Client: My target is the organic solvent tolerance-like N-terminal domain-containing protein from Acidihalobacter aeolianus, possibly just one domain of it: MQQNSLTIVGERLTVVAPPNAPVERLSMEGTPARFSDVTPKGRKVDGHAAHMRYLPASQQVHLDGAAELTEGANTFSSAHIVYDTKTGVVTAGTPGTRVEATLVPGKQTAPATGKPAP

My starting design is a 74-residue minibinder: DSNRYRVDGFFNPDDDVYYISVKDNGDSFTITFYYSDGSDKEAELYRDDDDTYYLIYYDSDGNEHYQELEKEDV

Co-folded model of the target and the binder:
């Protein structure tokens, strides 16, 4: 049995689905939109951005527009952040984009995978 | 090629929706509407055999209330 703790909150929700197929994504907009989750290891995760897209097939949350994500004491900021609800892995940025991360030593966390642009 | 359905939410057309939350239950989606007066209503997202989407809510008496989602212009 799979129990999900993911909750996304905002002001406007859009369901996107192709004909005769499962929901492709749930898009949330807000000022900001927010989400919360508990990772498989029990760590609390919170995030906010202007736009969020949840992709049920891949179980990913995409944060766009001044995106920020906090896991424990660690904070990630980027134009785009992806959070994998199955694994708790956080990926920030895209190739060629800038990522900022603040990591607190001595705490377990998923590392950021993005790199600063030259 | 995908259809878009806006969920502005309402089962009380006289109440302003303040926030909307969505929760993925694995087999379903629960959508909660938070109203300006501090009340809320939970609905389930449902798709019938004709590929039509609804929000479904059951009141305290067990009566079914539903609202068909309309496609949004792209």

How does it sit?

Consultant: All structures and outcomes here are computed, so experiments might show different effects on binding. The binder's first strand and the adjoining loop pair through backbone hydrogen bonds with target Leu13, Val15 and Ala17, while its second strand pairs with target Ile8 and Gly10. Binder Phe29, Ile31, Leu45 and Tyr53 cover largely hydrophobic target surface. This design is our initial reference, and any candidate that outranks the reference replaces it.

Client: What about Val7Tyr with Tyr53Gly? Binder Val7 pairs with and rests against target Leu13, and Tyr53 covers target Ala17 and Val23.

Consultant: The candidate ranks far lower, with no reliable placement on the target. Tyrosine may crowd the strand pairing, and glycine gives up a hydrophobic contact, but their effects cannot be separated.

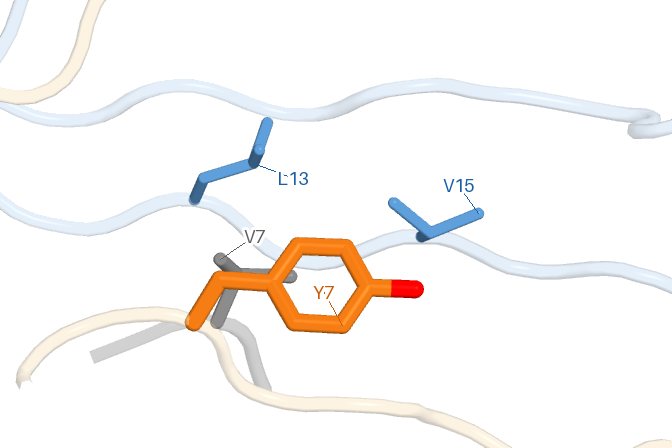
Val7Tyr near target Leu13 and Val15, with the old side chain gray, the new one orange and target residues blue. The close-ups each come from a single predicted structure, whose polar contacts are dashed; the description keeps to bonds found in a majority of the models.

Client: And Asp1Ser with Arg4Lys? Binder Asp1 grazes target Pro18 and Pro19, while Arg4 lies against target Thr14, near the similarly charged Arg25.

Consultant: Together they are predicted to weaken binding. Ser1 still grazes the prolines, and Lys4 keeps the Thr14 contact without sitting close to Arg25, so the contacts don't explain the decline.

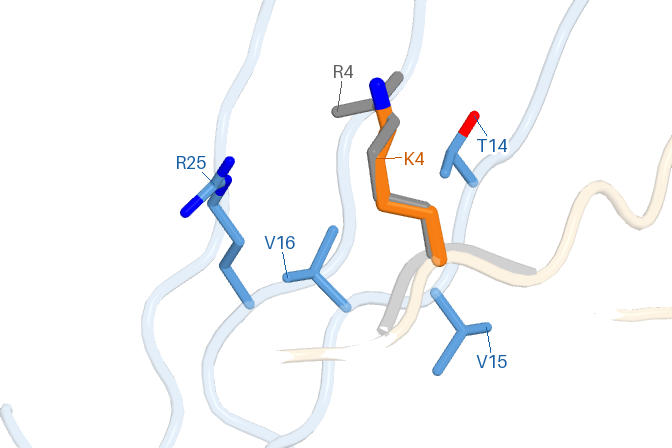
Arg4Lys beside target Thr14, Val15, Val16 and Arg25.

Client: How about Ser2Trp and Ser21Val? Binder Ser2 hydrogen-bonds to target Glu24, and Ser21 touches target Val9.

Consultant: These are predicted to be about neutral, so the reference stays. Trp2 spreads over target Val16, Ala17, Pro18 and Glu24 but loses the hydrogen bond, perhaps an even trade. Val21 still meets target Val9, and binder Tyr53 gains a hydrogen bond to the backbone of target Ala21.

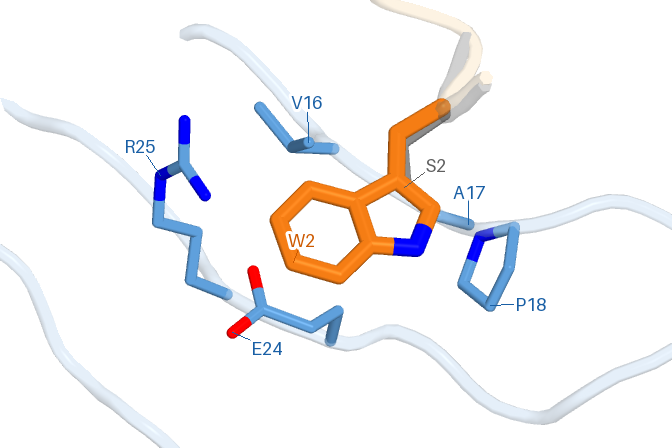
Ser2Trp with target Val16, Ala17, Pro18, Glu24 and Arg25.

Client: Suppose we make Tyr5Met and Asn25Leu. Binder Tyr5 pairs with target Val15 and leans on it, while Asn25 only brushes target Gln2 and Asn4.

Consultant: The candidate ranks about level and is not kept. Met5 preserves both interactions with target Val15, suggesting that a nonaromatic hydrophobic side chain can serve here. Leu25 makes a backbone hydrogen bond to target Asn4, and binder Tyr53 again bonds to target Ala21.

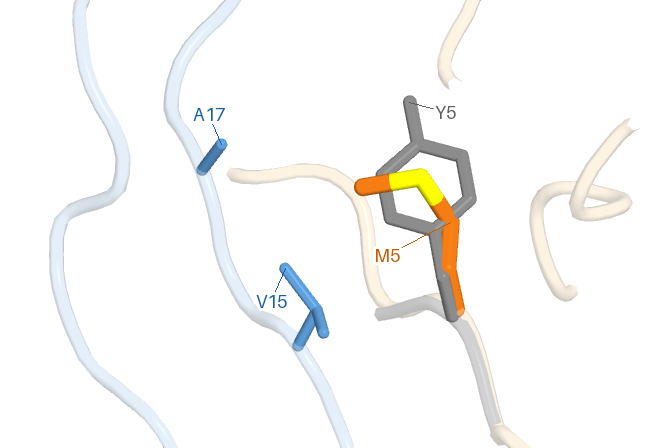
Tyr5Met near target Val15 and Ala17.

Client: What if Arg4Ser and Tyr5Glu replace the side chains on target Thr14 and Val15?

Consultant: That is predicted to weaken binding severely, and the binder's position becomes uncertain. Glutamate would put a charge against hydrophobic Val15, while serine may be too short to cover Thr14.

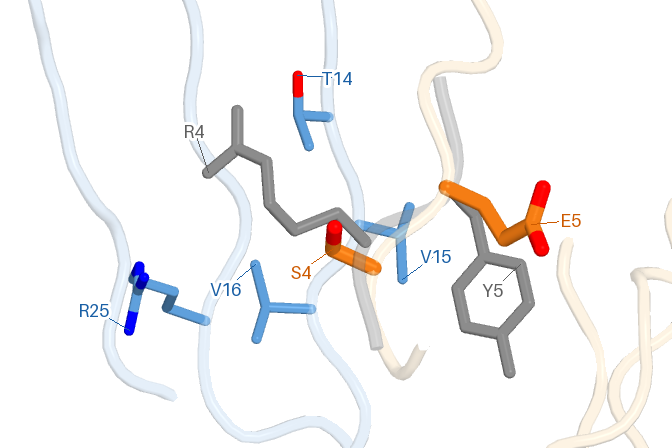
Arg4Ser and Tyr5Glu alongside target Thr14, Val15, Val16 and Arg25.

Client: Consider Arg6Lys with Phe29His. Binder Arg6 lies against target Arg12, and Phe29 sits among target Val23, Leu26, Tyr54 and Pro56.

Consultant: This pair is predicted to be strongly deleterious, leaving no trustworthy arrangement. Lysine retains the positive charge near Arg12, and histidine brings polar nitrogens into a hydrophobic patch. I suspect the histidine, though it isn't tested alone.

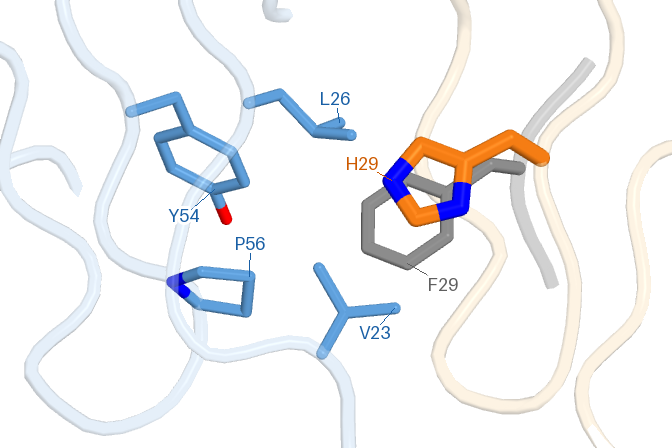
Phe29His, overlaid on the reference pose, among target Val23, Leu26, Tyr54 and Pro56.

Client: Would Arg6Glu with Val22Arg help? Binder Arg6 faces target Arg12, while Val22 pairs with target Ile8 and touches Leu13.

Consultant: The candidate ranks far lower and has no dependable docking position. Glutamate could in principle attract target Arg12, but a long, charged arginine among the target's hydrophobic side chains probably outweighs any benefit.

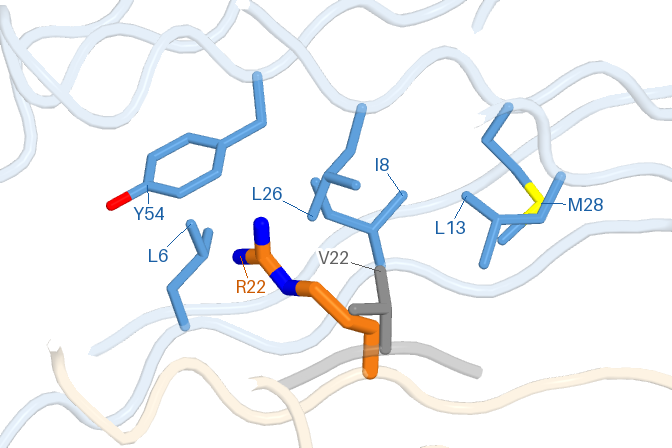
Val22Arg, overlaid on the reference pose, with target Leu6, Ile8, Leu13, Leu26, Met28 and Tyr54.

Client: What about Tyr5Glu with Glu42Thr? Binder Tyr5 covers target Val15, whereas Glu42 has no lasting contact with the target.

Consultant: They are predicted to destabilize the complex greatly, with no clear pose emerging. Tyr5Glu now gives this result with different partners, which strengthens the inference that a charge suits Val15 poorly.

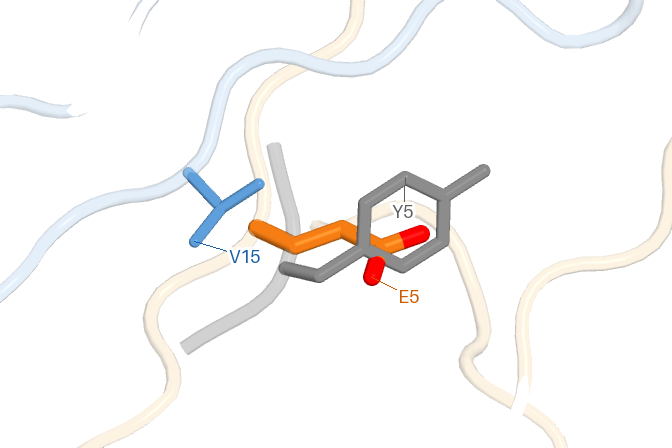
Tyr5Glu next to target Val15.

Client: And Ile20His with Phe29Trp? Binder Ile20 pairs with target Gly10 and touches Leu13, while Phe29 occupies the patch around target Leu26.

Consultant: This candidate is predicted to bind much more weakly, and its placement is unresolved. Histidine may be too polar for target Leu13, tryptophan too bulky for the patch, or both.

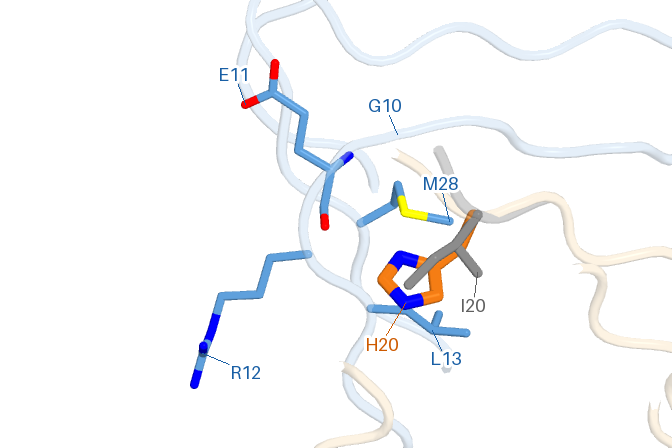
Ile20His near target Gly10, Glu11, Arg12, Leu13 and Met28.

Client: How do Arg4Glu and Tyr5Pro fare? The old residues contact target Thr14 and Val15, with Tyr5 also pairing through its backbone.

Consultant: They rank far lower, without a credible bound structure. Proline lacks the amide hydrogen that position 5 likely needs for strand pairing. That could mask any attraction between binder Glu4 and target Arg25.

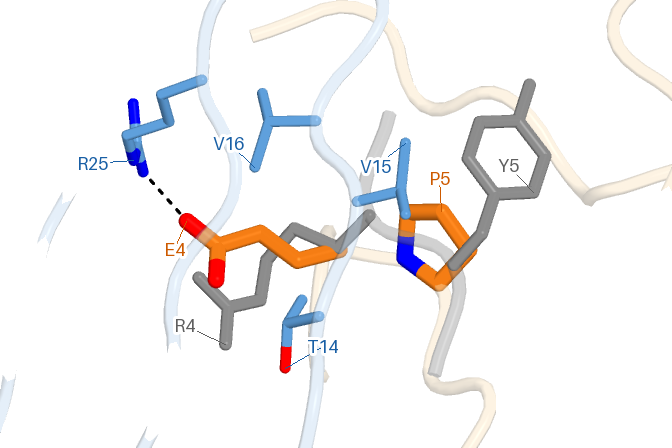
Arg4Glu and Tyr5Pro with target Thr14, Val15, Val16 and Arg25.

Client: What about Asp1Ser with Arg6Pro? Binder Asp1 skims target Pro18 and Pro19, and Arg6 presses against the positively charged target Arg12.

Consultant: These are predicted to strengthen binding greatly, and the candidate becomes the reference. Ser1 skims the same prolines, while Pro6 lightly touches target Leu13 and Thr14. Proline removes a likely repulsion and may stiffen the strand. It probably fits because binder positions 5 and 7 supply the neighboring backbone bonds. Asp1Ser also appears in a lower-ranking candidate, which points toward Pro6 without isolating it.

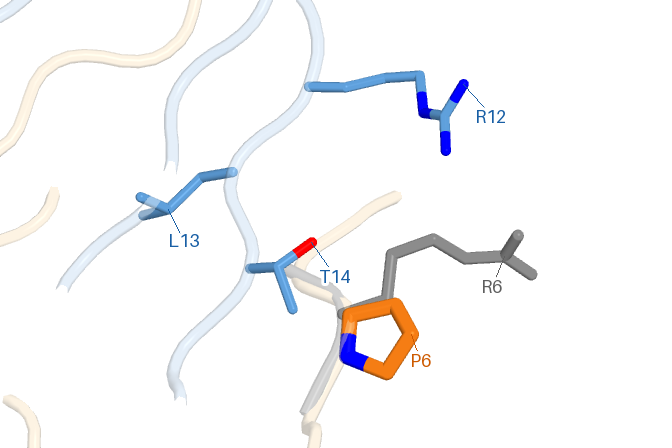
Arg6Pro beside target Arg12, Leu13 and Thr14.

Client: From there, what do Asp16Gly and Arg47Leu do? Binder Asp16 makes no persistent target contact, while Arg47 touches target Ala21 and hydrogen-bonds to its backbone.

Consultant: The candidate is predicted to bind more weakly. Neither new residue keeps a regular contact with the target. Leucine lacks arginine's reach and hydrogen-bond donors, which may account for it, though glycine could also loosen the binder's loop.

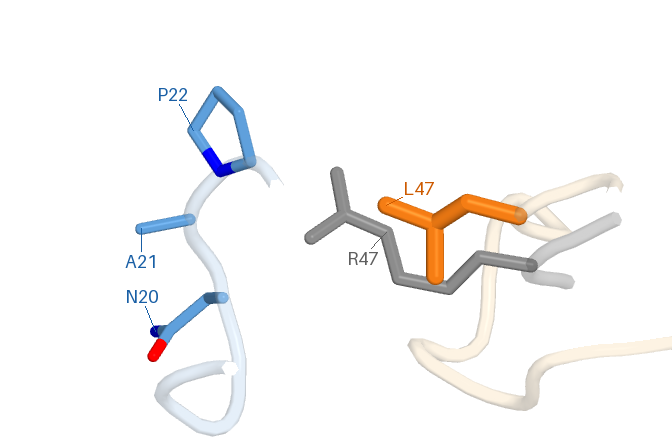
Arg47Leu near target Asn20, Ala21 and Pro22.

Client: And Ser2Asn with Phe29Tyr? Binder Ser2 touches target Ala17 and bonds to Glu24, while Phe29 meets target Val23, Leu26, Tyr54 and Pro56.

Consultant: That combination ranks lower. Asn2 keeps Ser2's contacts and adds target Val16 and Pro18, but Tyr29 retains only target Leu26 and Pro56. The added hydroxyl may fit this hydrophobic patch poorly.

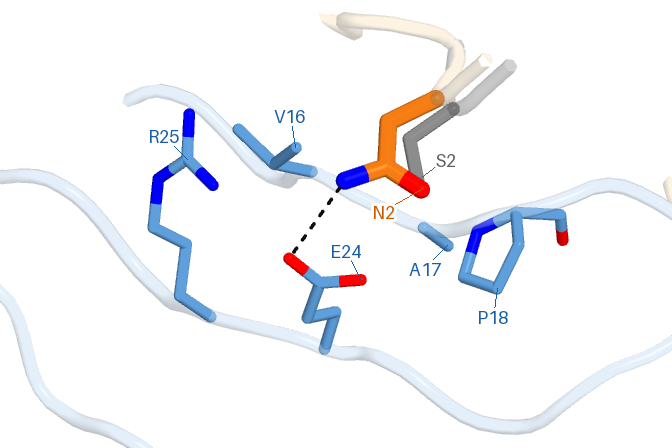
Ser2Asn with target Val16, Ala17, Pro18, Glu24 and Arg25.

Client: Suppose we combine Pro6Val and Asp51Leu. Binder Pro6 brushes target Leu13 and Thr14, while Asp51 rests on target Pro19 and Asn20, hydrogen-bonding to the latter's backbone.

Consultant: They are predicted to be strongly deleterious. Val6 lies against target Arg12, and Leu51 only grazes target Asn20. New contacts from binder Val22 to target Ile8 and binder Arg47 to target Asn20 don't compensate. Losing proline's rigidity or aspartate's hold on the target loop could each matter.

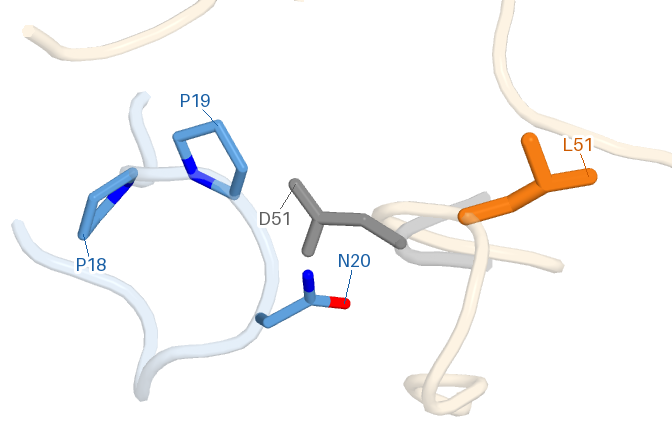
Asp51Leu beside target Pro18, Pro19 and Asn20.

Client: What happens with Arg4Ser and Tyr5Glu on this reference? The old side chains still cover target Thr14 and Val15.

Consultant: The pair is again predicted to destabilize the complex severely, with no settled pose. Binder Ser1 and Pro6 apparently cannot make up for losing that cover.

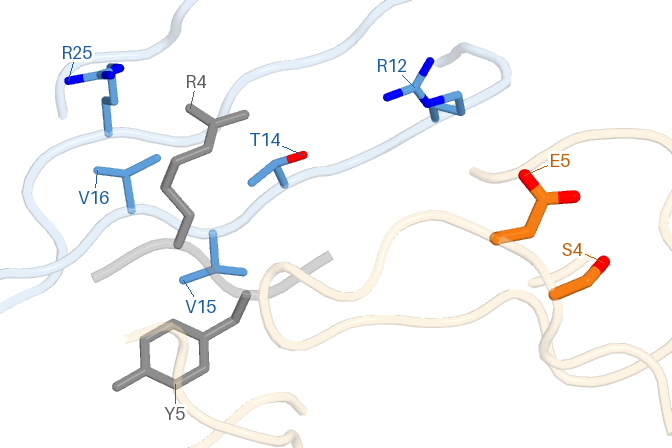
Tyr5Glu and Arg4Ser, overlaid on the reference pose, with target Arg12, Thr14, Val15, Val16 and Arg25.

Client: How about Tyr18Lys and Tyr19Phe? Binder Tyr18 just reaches target Gly10 and Glu11, and Tyr19 lies across target Val9, Gly10 and Glu11.

Consultant: This candidate is predicted to bind more tightly and takes over as the reference. Lys18 stays in light contact, and Phe19 keeps target Val9 and Glu11. Binder Ile20 loses a contact with target Met28, and Arg47 loses its hydrogen bond to target Ala21, so the contacts don't explain the gain. Attraction between lysine and target Glu11 is one possibility, although no salt bridge appears.

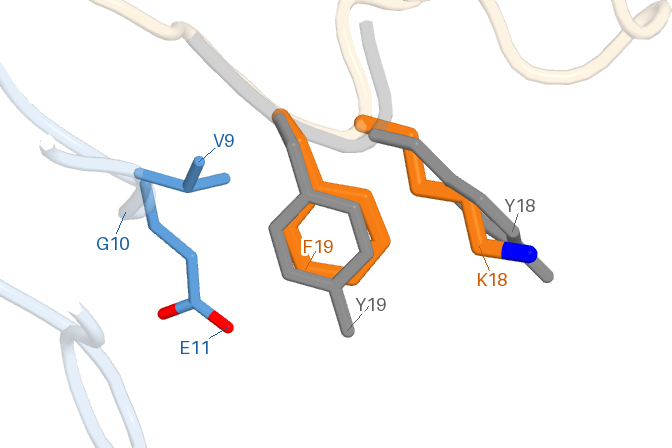
Tyr19Phe and Tyr18Lys near target Val9, Gly10 and Glu11.

Client: And Phe10Lys with Asp24Leu? Binder Phe10 has no consistent target contact, while Asp24 touches and hydrogen-bonds to target Tyr54.

Consultant: The pair is predicted to be beneficial and becomes the reference. Lys10 also stays clear of the target. Leu24 gives up the Tyr54 hydrogen bond but nestles against target Leu6 and Tyr54, pairing with Leu6 through its backbone. Binder Ile20 regains target Met28, while binder Ser21, Val22 and Phe29 lose touch with target Val9, Leu26 and Val23, respectively. Longer strand pairing with hydrophobic cover plausibly helps, though Lys10 may contribute.

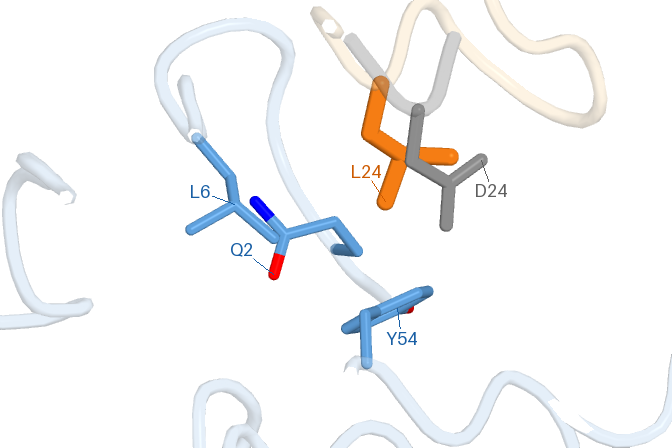
Asp24Leu with target Gln2, Leu6 and Tyr54.

Client: Which design is best overall?

Consultant: The current reference, carrying Asp1Ser, Arg6Pro, Phe10Lys, Tyr18Lys, Tyr19Phe and Asp24Leu. It ranks far higher than the start, with a confidently predicted interface. Its sequence is: SSNRYPVDGKFNPDDDVKFISVKLNGDSFTITFYYSDGSDKEAELYRDDDDTYYLIYYDSDGNEHYQELEKEDV

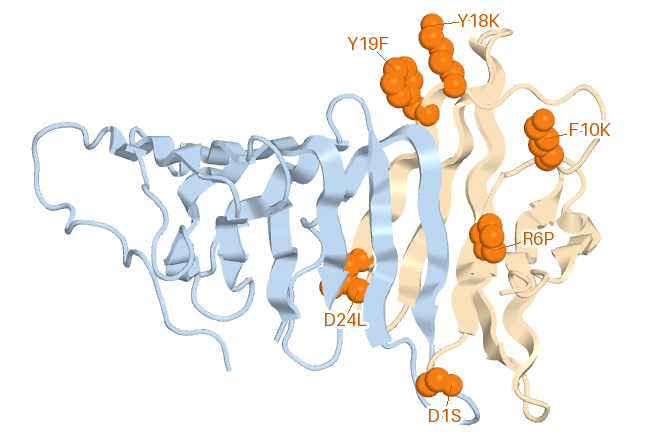
The whole final complex, with the target pale blue, the binder pale orange and side chains that differ from the start as orange spheres.

Client: So what does this target want from a binder?

Consultant: The predictions favor backbone pairing along both exposed strands: binder Asn3, Tyr5 and Val7 with target Ala17, Val15 and Leu13, and binder Ile20, Val22 and Leu24 with target Gly10, Ile8 and Leu6.

Between those strands they favor hydrophobic side chains. That means tyrosine or methionine at binder position 5, with Leu45, over target Val15, and aliphatic residues at binder 7, 20, 22 and 31 around target Leu13. Binder Phe29 suits the patch around target Leu26, Phe19 covers target Val9, and Tyr53 covers target Ala17 and Val23. At the rim, they favor binder Pro6 near target Arg12, and binder Arg47 and Asp51 against the target loop from Pro19 to Ala21.

Since every change comes paired, individual assignments remain inferences. Still, the predictions argue against charge at binder positions 5 and 22, proline where backbone pairing needs a donor, leucine at 47 or 51, and more polar or bulkier rings at 20 and 29.